Designing a minibinder for a Eubacteriales N-acetyltransferase

Target sequence: MEWNVEENRLYSQEENGELIAEATFERKENGDININHVYVNPKMRGQSLADKTMKAMVDYLREEGCKATATCTYADSWFDKNKELCKDILSKYKEM

Starting binder: MIEVEVAIDNKFKDFEVDGNIFDAAEALIKEAKKLADDKYKSLDFGDVNDLEPSYSEDGYDYFEYWNIDADTGEPVLLGRVKVR

This is the structural model for those sequences.
């Protein structure tokens, strides 16, 4: 599964350009990245695509040397579930 | 409290769970297994990582729990989690 990164989104598309899955985010003033939305194409249910999207975000954060917060319920809950694996990239500053 | 709605084989159950949406997904899976009868024995009930965000409506965020019928390869909706 191939991931593309833009300024405010990480996403994967089918060959025909149809969006498969996406996380959107914003850079905070302190340099942390806030994940604000996770999308999965409703035609592609049952493939753990939201989990895969978050794992790709973790890889991106580590590559960039950034820490993350999450305002979206899915991402926030996902980080809580995976906090031991994500200690290195989880920001302790939820608001800045 | 997070609301869980289970729907399998025309059996329905609603309940609330303390914790986050993945704690709710774990409870959803357990209840779906209890409600399933023999015709769903080929269904892969999966795990909490199969929970996915869907839509927001009436102030709630909805997360749907889908899994795959191992024999047919078709997705099956087992229930949903909703959060305010």
């Amino acid at each position: 599964m191939e991931w593309n990164v833009e300024e405010n989104r990480l996403y994967s598309q089918e060959e025909n350009g149809e969006l498969i899955a996406e996380a959107t985010f914003e850079r905070k003033e302190n340099g942390d990245i806030n994940i604000n939305h996770v999308y999965v194409n409703p035609k592609m249910r049952g493939q753990s695509l939201a989990d895969k999207t978050m794992k790709a975000m973790v890889d991106y954060l580590r590559e960039e040397g950034c820490k993350a917060t999450a305002t979206c319920t899915y991402a926030d809950s996902w980080f809580d579930k995976n906090k031991e694996l994500c200690k290195d990239i989880l920001s302790k500053y939820k608001e800045m | 409290m997070i609301e869980v709605e289970v729907a399998i084989d025309n059996k329905f159950k609603d309940f609330e769970v303390d914790g986050n949406i993945f704690d709710a997904a774990e409870a959803l899976i357990k209840e779906a297994k209890k409600l399933a009868d023999d015709k769903y024995k080929s269904l892969d009930f999966g795990d909490v990582n199969d929970l996915e965000p869907s839509y927001s409506e009436d102030g709630y965020d909805y997360f749907e729990y889908w899994n795959i019928d191992a024999d047919t390869g078709e997705p099956v909706l087992l229930g949903r989690v909703k959060v305010r």

The site on the target combines helix residues (Leu49 to Asp51, Thr73, Tyr74, Ser77, Trp78, Asp80 and Lys81), strand residues Val38 and Val40, and a loop running through Pro42, Lys43 and Arg45 to Ser48. The 84-residue starting binder is the first lead, and each mutant is made from the current lead and compared with it. All structures and outcomes here are computed predictions, untested by experiment.

1. Q: What does Phe22→Leu do in the binder's first helix? A: The mutant scores far below the current lead. Phe22 lies against the target's Tyr74, Ser77, Trp78 and Lys81. Leucine loses Tyr74, and binder Val48 and Asn49 let go of target Lys81, despite new salt bridges to that lysine. This partly aromatic patch seems to need a broad, flat ring.

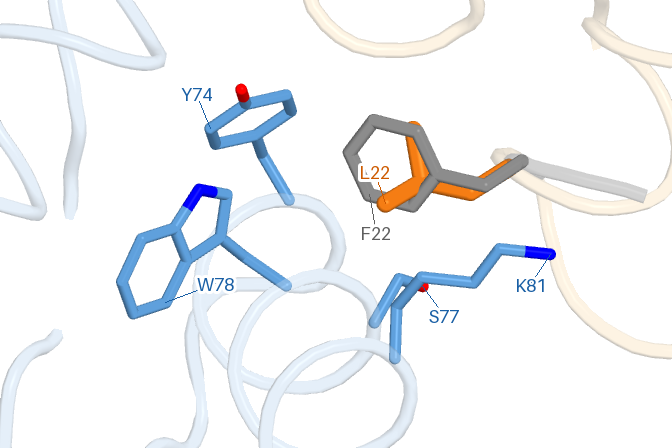
Phe22→Leu beside target Tyr74, Ser77, Trp78 and Lys81, with the old side chain gray, the new one orange and target residues blue. These views use one predicted model apiece and draw its polar contacts as dashes; the discussion ignores those that don't recur across predictions.

2. Q: How does the pair of loop mutations Asn20→Ala/Asn49→Arg fare? A: It is heavily disfavored by the calculation, which finds no reliable placement for the binder. In the lead, Asn20 hydrogen-bonds to target Asp80 and Asn49 to target Lys81. Alanine cannot make the first bond, and arginine may be repelled by the lysine. Either could be responsible.

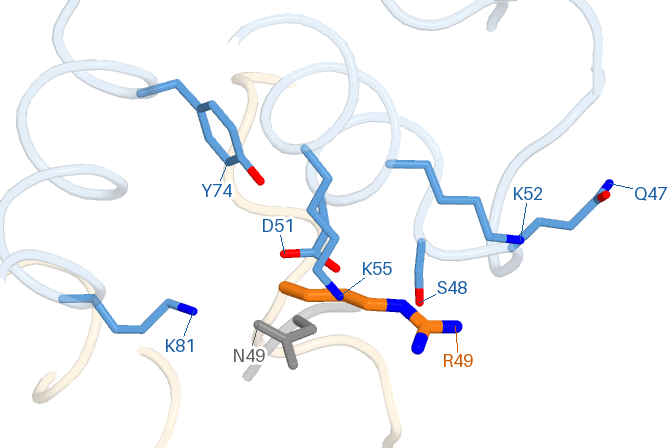
Asn49→Arg laid onto the lead's pose, near target Ser48, Asp51, Lys55 and Lys81.

3. Q: What follows from Asp50→Asn/Phe63→Trp? A: This is a much poorer predicted binder, with an uncertain pose. The lead's loop residue Asp50 hydrogen-bonds to target Ser48, while Phe63, on strand 4, rests against target Thr73 and Tyr74. Asparagine could keep such a bond, so tryptophan's bulk is the likelier problem, though the two are not separated.

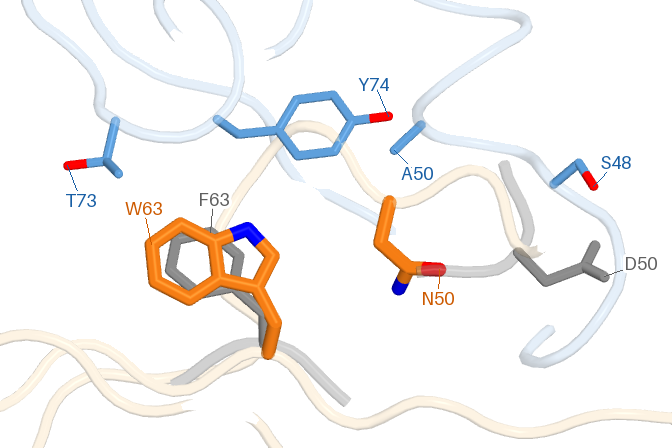
Asp50→Asn/Phe63→Trp laid onto the lead's pose, with target Ser48, Ala50, Thr73 and Tyr74.

4. Q: What is the effect of Trp66→Asp on strand 4? A: It is predicted to boost binding, and the mutant becomes the current lead. Both side chains touch target Arg45. New hydrogen bonds link binder Asp50 to the backbone of target Ser48, binder Ser54 to Arg45, and binder Asp61 to target Thr73. A small polar residue may let the binder settle closer than the bulky ring does.

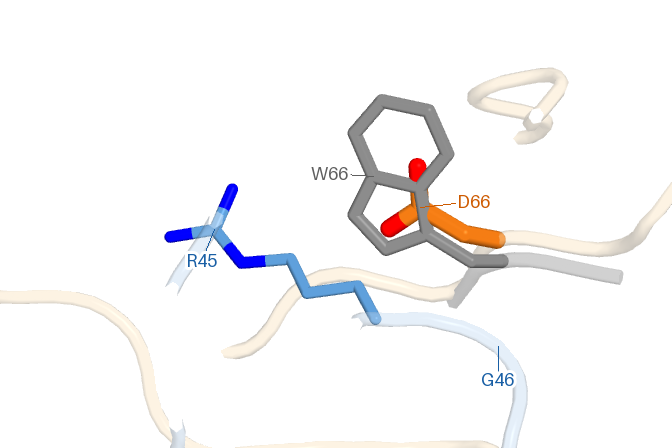
Trp66→Asp next to target Arg45 and Gly46.

5. Q: Where does Phe22→Asp/Ser54→Ile rank? A: It scores far below the lead, and no dependable pose emerges. Aspartate replaces the ring facing target Tyr74 and Trp78 with a charge that is costly to bury. Isoleucine, on strand 3, cannot make serine's hydrogen bond to target Arg45. Mutant 1 suggests that losing the ring could be enough.

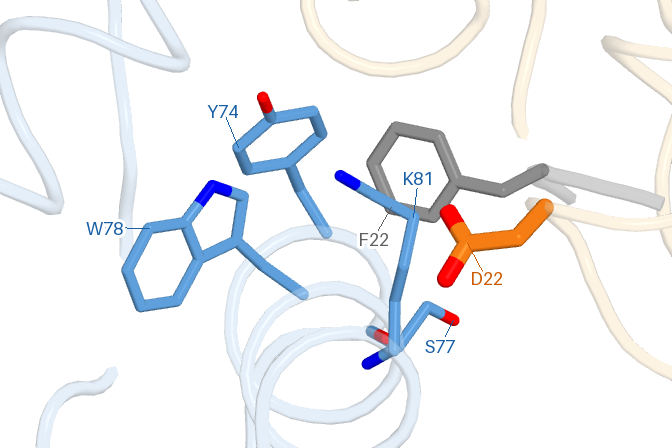
Phe22→Asp laid onto the lead's pose, among target Tyr74, Ser77, Trp78 and Lys81.

6. Q: What happens with Phe22→Tyr/Asp66→Leu? A: The mutant is expected to be a much weaker binder. Tyr22 trades snug contact with target Tyr74 for a hydrogen bond, and binder Val48 and Asn49 again release target Lys81. Leu66 still touches target Arg45 but is nonpolar. The added hydroxyl may disturb the fit at position 22, although leucine could share the blame.

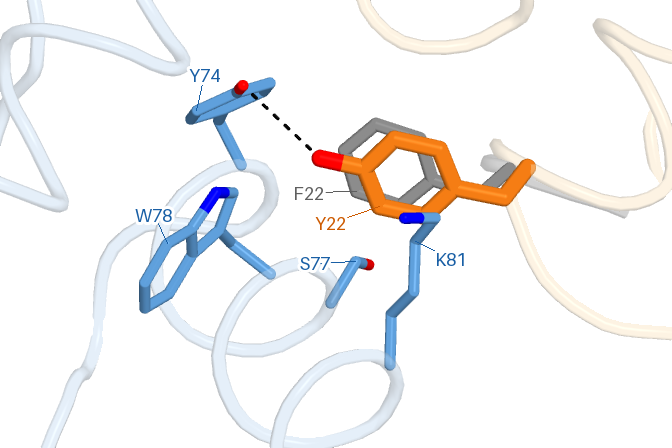
Phe22→Tyr with target Tyr74, Ser77, Trp78 and Lys81.

7. Q: How does the calculation treat Pro53→Leu on strand 3? A: It is strongly disfavored. Proline nestles among the target's Val38, Ala50 and Tyr74, whereas leucine only grazes target His37. Neighboring binder Glu52 gains a salt bridge to target Arg45 but loses its hydrogen bonds to the backbone of target Ser48 and Leu49. Proline's compact, rigid ring probably both fits the hollow and positions Glu52.

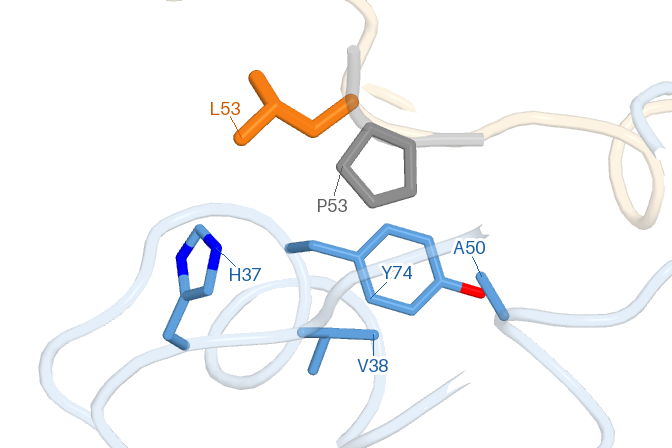
Pro53→Leu near target His37, Val38, Ala50 and Tyr74.

8. Q: What comes of Asp50→Arg? A: It is predicted to diminish binding sharply, leaving the pose undetermined. Asp50 hydrogen-bonds to both the side chain and the backbone of target Ser48. Arginine is much longer and mainly donates hydrogen bonds, so it probably cannot reproduce this close fit.

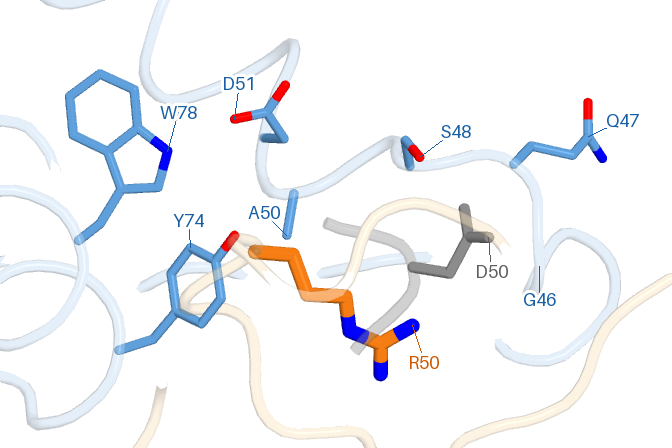
Asp50→Arg laid onto the lead's pose, near target Gly46, Gln47, Ser48 and Asp51.

9. Q: How does Ser54→Val/Glu64→Ala compare with the lead? A: It scores above the lead and replaces it. Ser54's hydrogen bond and Glu64's salt bridge to target Arg45 both go, with Ala64 staying in contact and Val54 only brushing it. Binder Asp66 now makes the salt bridge, and binder Glu52 leans against the arginine. Arg45 apparently does not need so many polar partners, though neither mutation can be credited alone.

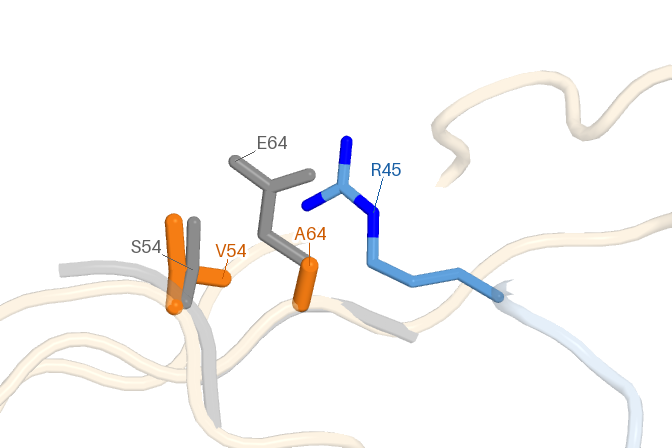
Ser54→Val/Glu64→Ala around target Arg45.

10. Q: What is the result of Asn49→Arg/Asp66→Glu? A: This is a poorer predicted binder. Glu66 preserves the salt bridge to target Arg45. Arg49 still touches target Asp51, but gives up asparagine's hydrogen bonds to target Ser48 and Lys81 and brings a positive charge near target Lys55. Those changes make the arginine the more plausible cause.

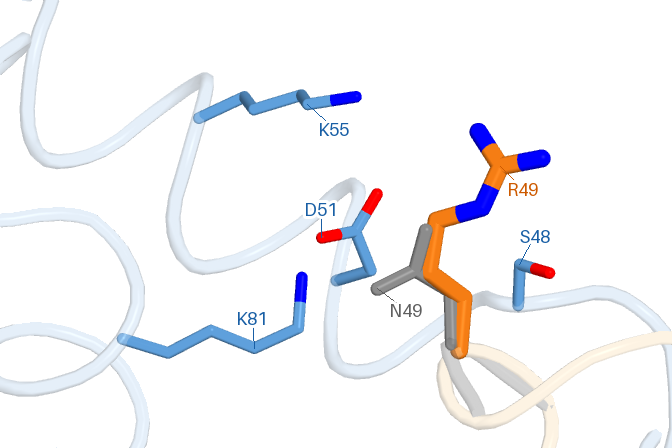
Asn49→Arg among target Ser48, Asp51, Lys55 and Lys81.

11. Q: What does Asn49→Met/Asp61→His do? A: The calculation disfavors it by a wide margin, and the binder adopts a different pose. Asn49's hydrogen bonds to target Ser48 and Lys81 vanish, as does the one from Asp61, on strand 4, to target Thr73. Neither replacement keeps a lasting hold on the target. These short polar residues may help fix the binder's orientation.

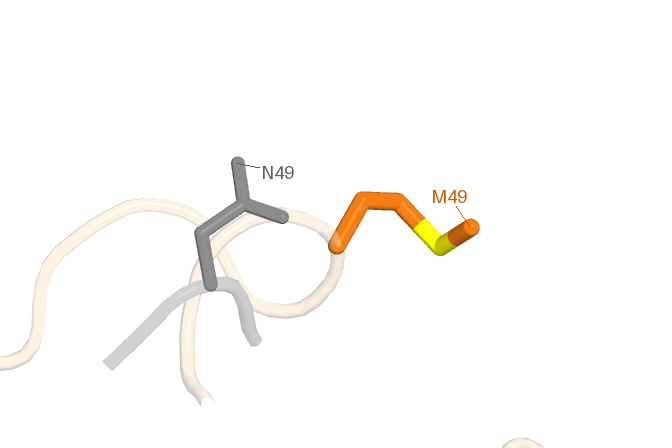
Asn49→Met with the old binder laid onto the new pose, where no target residue is close enough to draw.

12. Q: How does Ile21→Phe/Phe63→Trp fare? A: Its score falls far below the lead's. Phe21, in helix 1, stays against target Tyr74, but meets target Ser77 through a backbone hydrogen bond in place of close packing. Trp63 leaves target Thr73 for Val38 and Ala50 while keeping Tyr74, and binder Asn20 loses its bond to target Asp80. Extra bulk around Tyr74 seems to shift the interface, although tryptophan is again not tested alone.

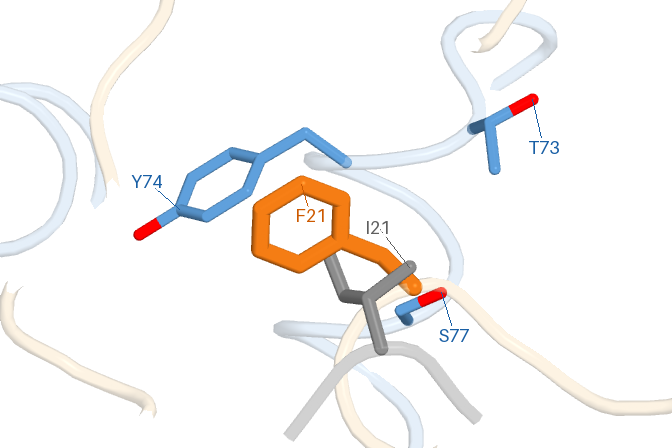
Ile21→Phe beside target Thr73, Tyr74 and Ser77.

13. Q: What is predicted for Asp50→Asn/Asp66→Asn? A: The mutant is expected to be a stronger binder and is carried forward as the lead. Asn50 keeps the hydrogen bonds to target Ser48 and adds contact with target Gly46, whose backbone now bonds to binder Glu52. Asn66 stays against target Arg45 without a salt bridge, and binder Val54 closes in on it. Neutral amides may suit this loop, though their separate effects are unknown. Asn50 is tolerated here, which casts further suspicion on Trp63 in mutant 3.

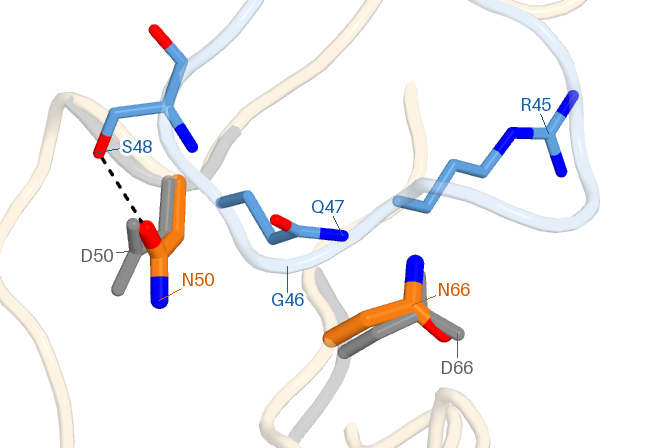
Asp50→Asn/Asp66→Asn along target Arg45, Gly46, Gln47 and Ser48.

14. Q: What happens with Val54→Ser/Tyr60→Arg? A: It is predicted to diminish binding. Valine lies against target Arg45, which serine scarcely reaches. Position 60, on strand 4, has no consistent target contact before or after, though binder Asp61 loosens against target Thr73. Losing valine's nonpolar contact may matter, but an indirect effect of Arg60 is also possible.

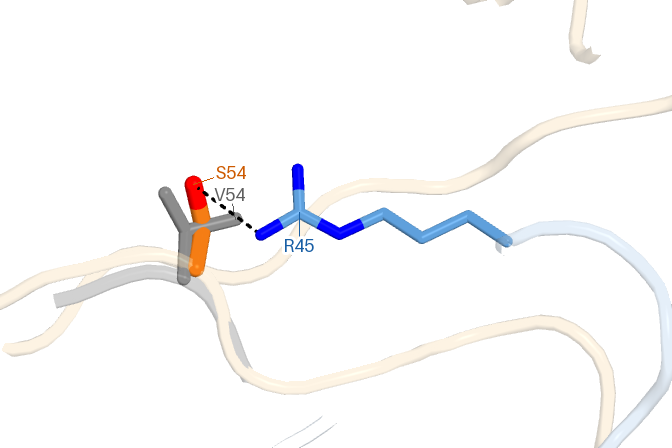
Val54→Ser next to target Arg45.

15. Q: Where does Asn49→Gly/Phe63→Met stand? A: It is a far poorer predicted binder. Glycine loses the hydrogen bond to target Lys81 and only skims target Ser48 and Asp51. Met63 contacts target Arg45 where phenylalanine met Thr73, and binder Asp61 loses its bond to that threonine. A floppier loop and a missing ring could each unsettle the interface.

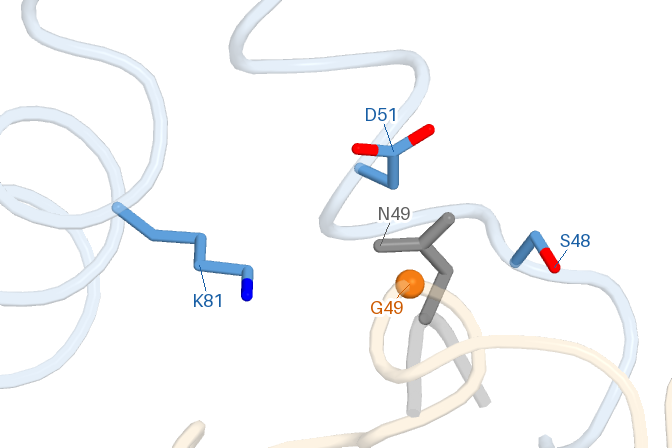
Asn49→Gly near target Ser48, Asp51 and Lys81.

16. Q: What does Asn50→Asp/Asn66→Trp do? A: The mutant scores far below the lead. Asp50 keeps a hydrogen bond to target Ser48 but loses the one to its backbone, along with the Gly46 contact. Trp66 spreads over target Arg45 and Gly46, while binder Val54 and Pro75 come away from Arg45. Crowding by tryptophan would agree with mutant 4, though Asp50 may contribute.

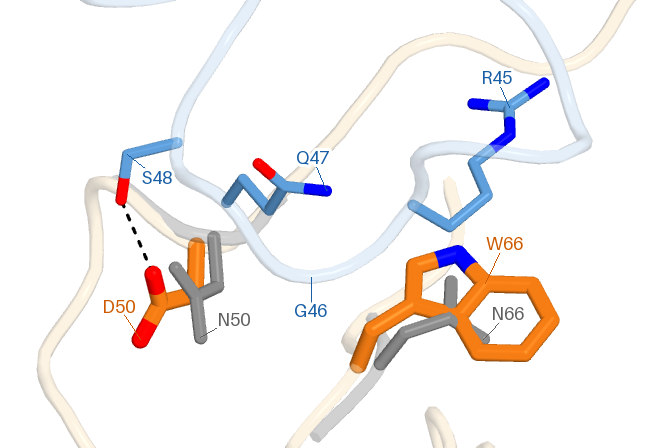
Asn50→Asp/Asn66→Trp along target Arg45, Gly46, Gln47 and Ser48.

The best design overall is mutant 13, which differs from the start by Asp50→Asn/Ser54→Val/Glu64→Ala/Trp66→Asn. It scores far above the starting binder, and its interface is predicted with confidence.

Final binder: MIEVEVAIDNKFKDFEVDGNIFDAAEALIKEAKKLADDKYKSLDFGDVNNLEPVYSEDGYDYFAYNNIDADTGEPVLLGRVKVR

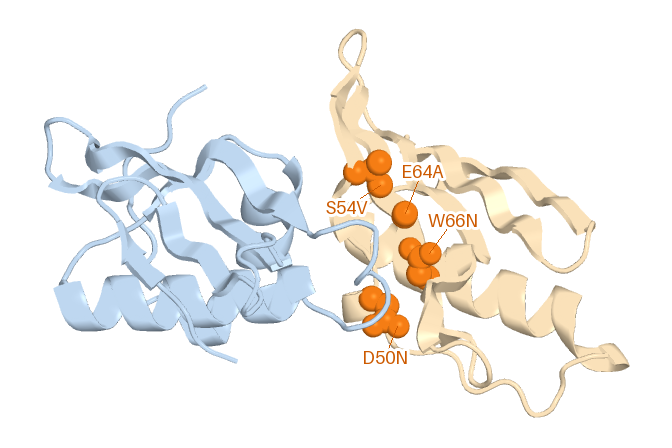
The final complex, with the target pale blue, the binder pale orange and side chains that differ from the start as orange spheres.

Against the target's Tyr74, Ser77, Trp78 and Lys81, the predictions favor phenylalanine at binder position 22, with Ile21 beside it. They favor a compact proline at 53 against target Val38 and Tyr74, and retain Phe63 against target Thr73. Short polar binder residues supply hydrogen bonds: Asn20 to target Asp80, Asn49 to Lys81, Asn50 to Ser48 and Asp61 to Thr73. Binder Glu52 holds the backbone of target Gly46, Ser48 and Leu49. Around target Arg45, the favored combination is small and neutral (binder Val54, Ala64 and Asn66), with no salt bridge required.

The predictions argue most directly against leucine at binder positions 22 and 53, arginine at 50 and tryptophan at 66. On the evidence of paired mutations only, they also discourage replacing Asn49 or Phe63, or putting tyrosine or aspartate at 22.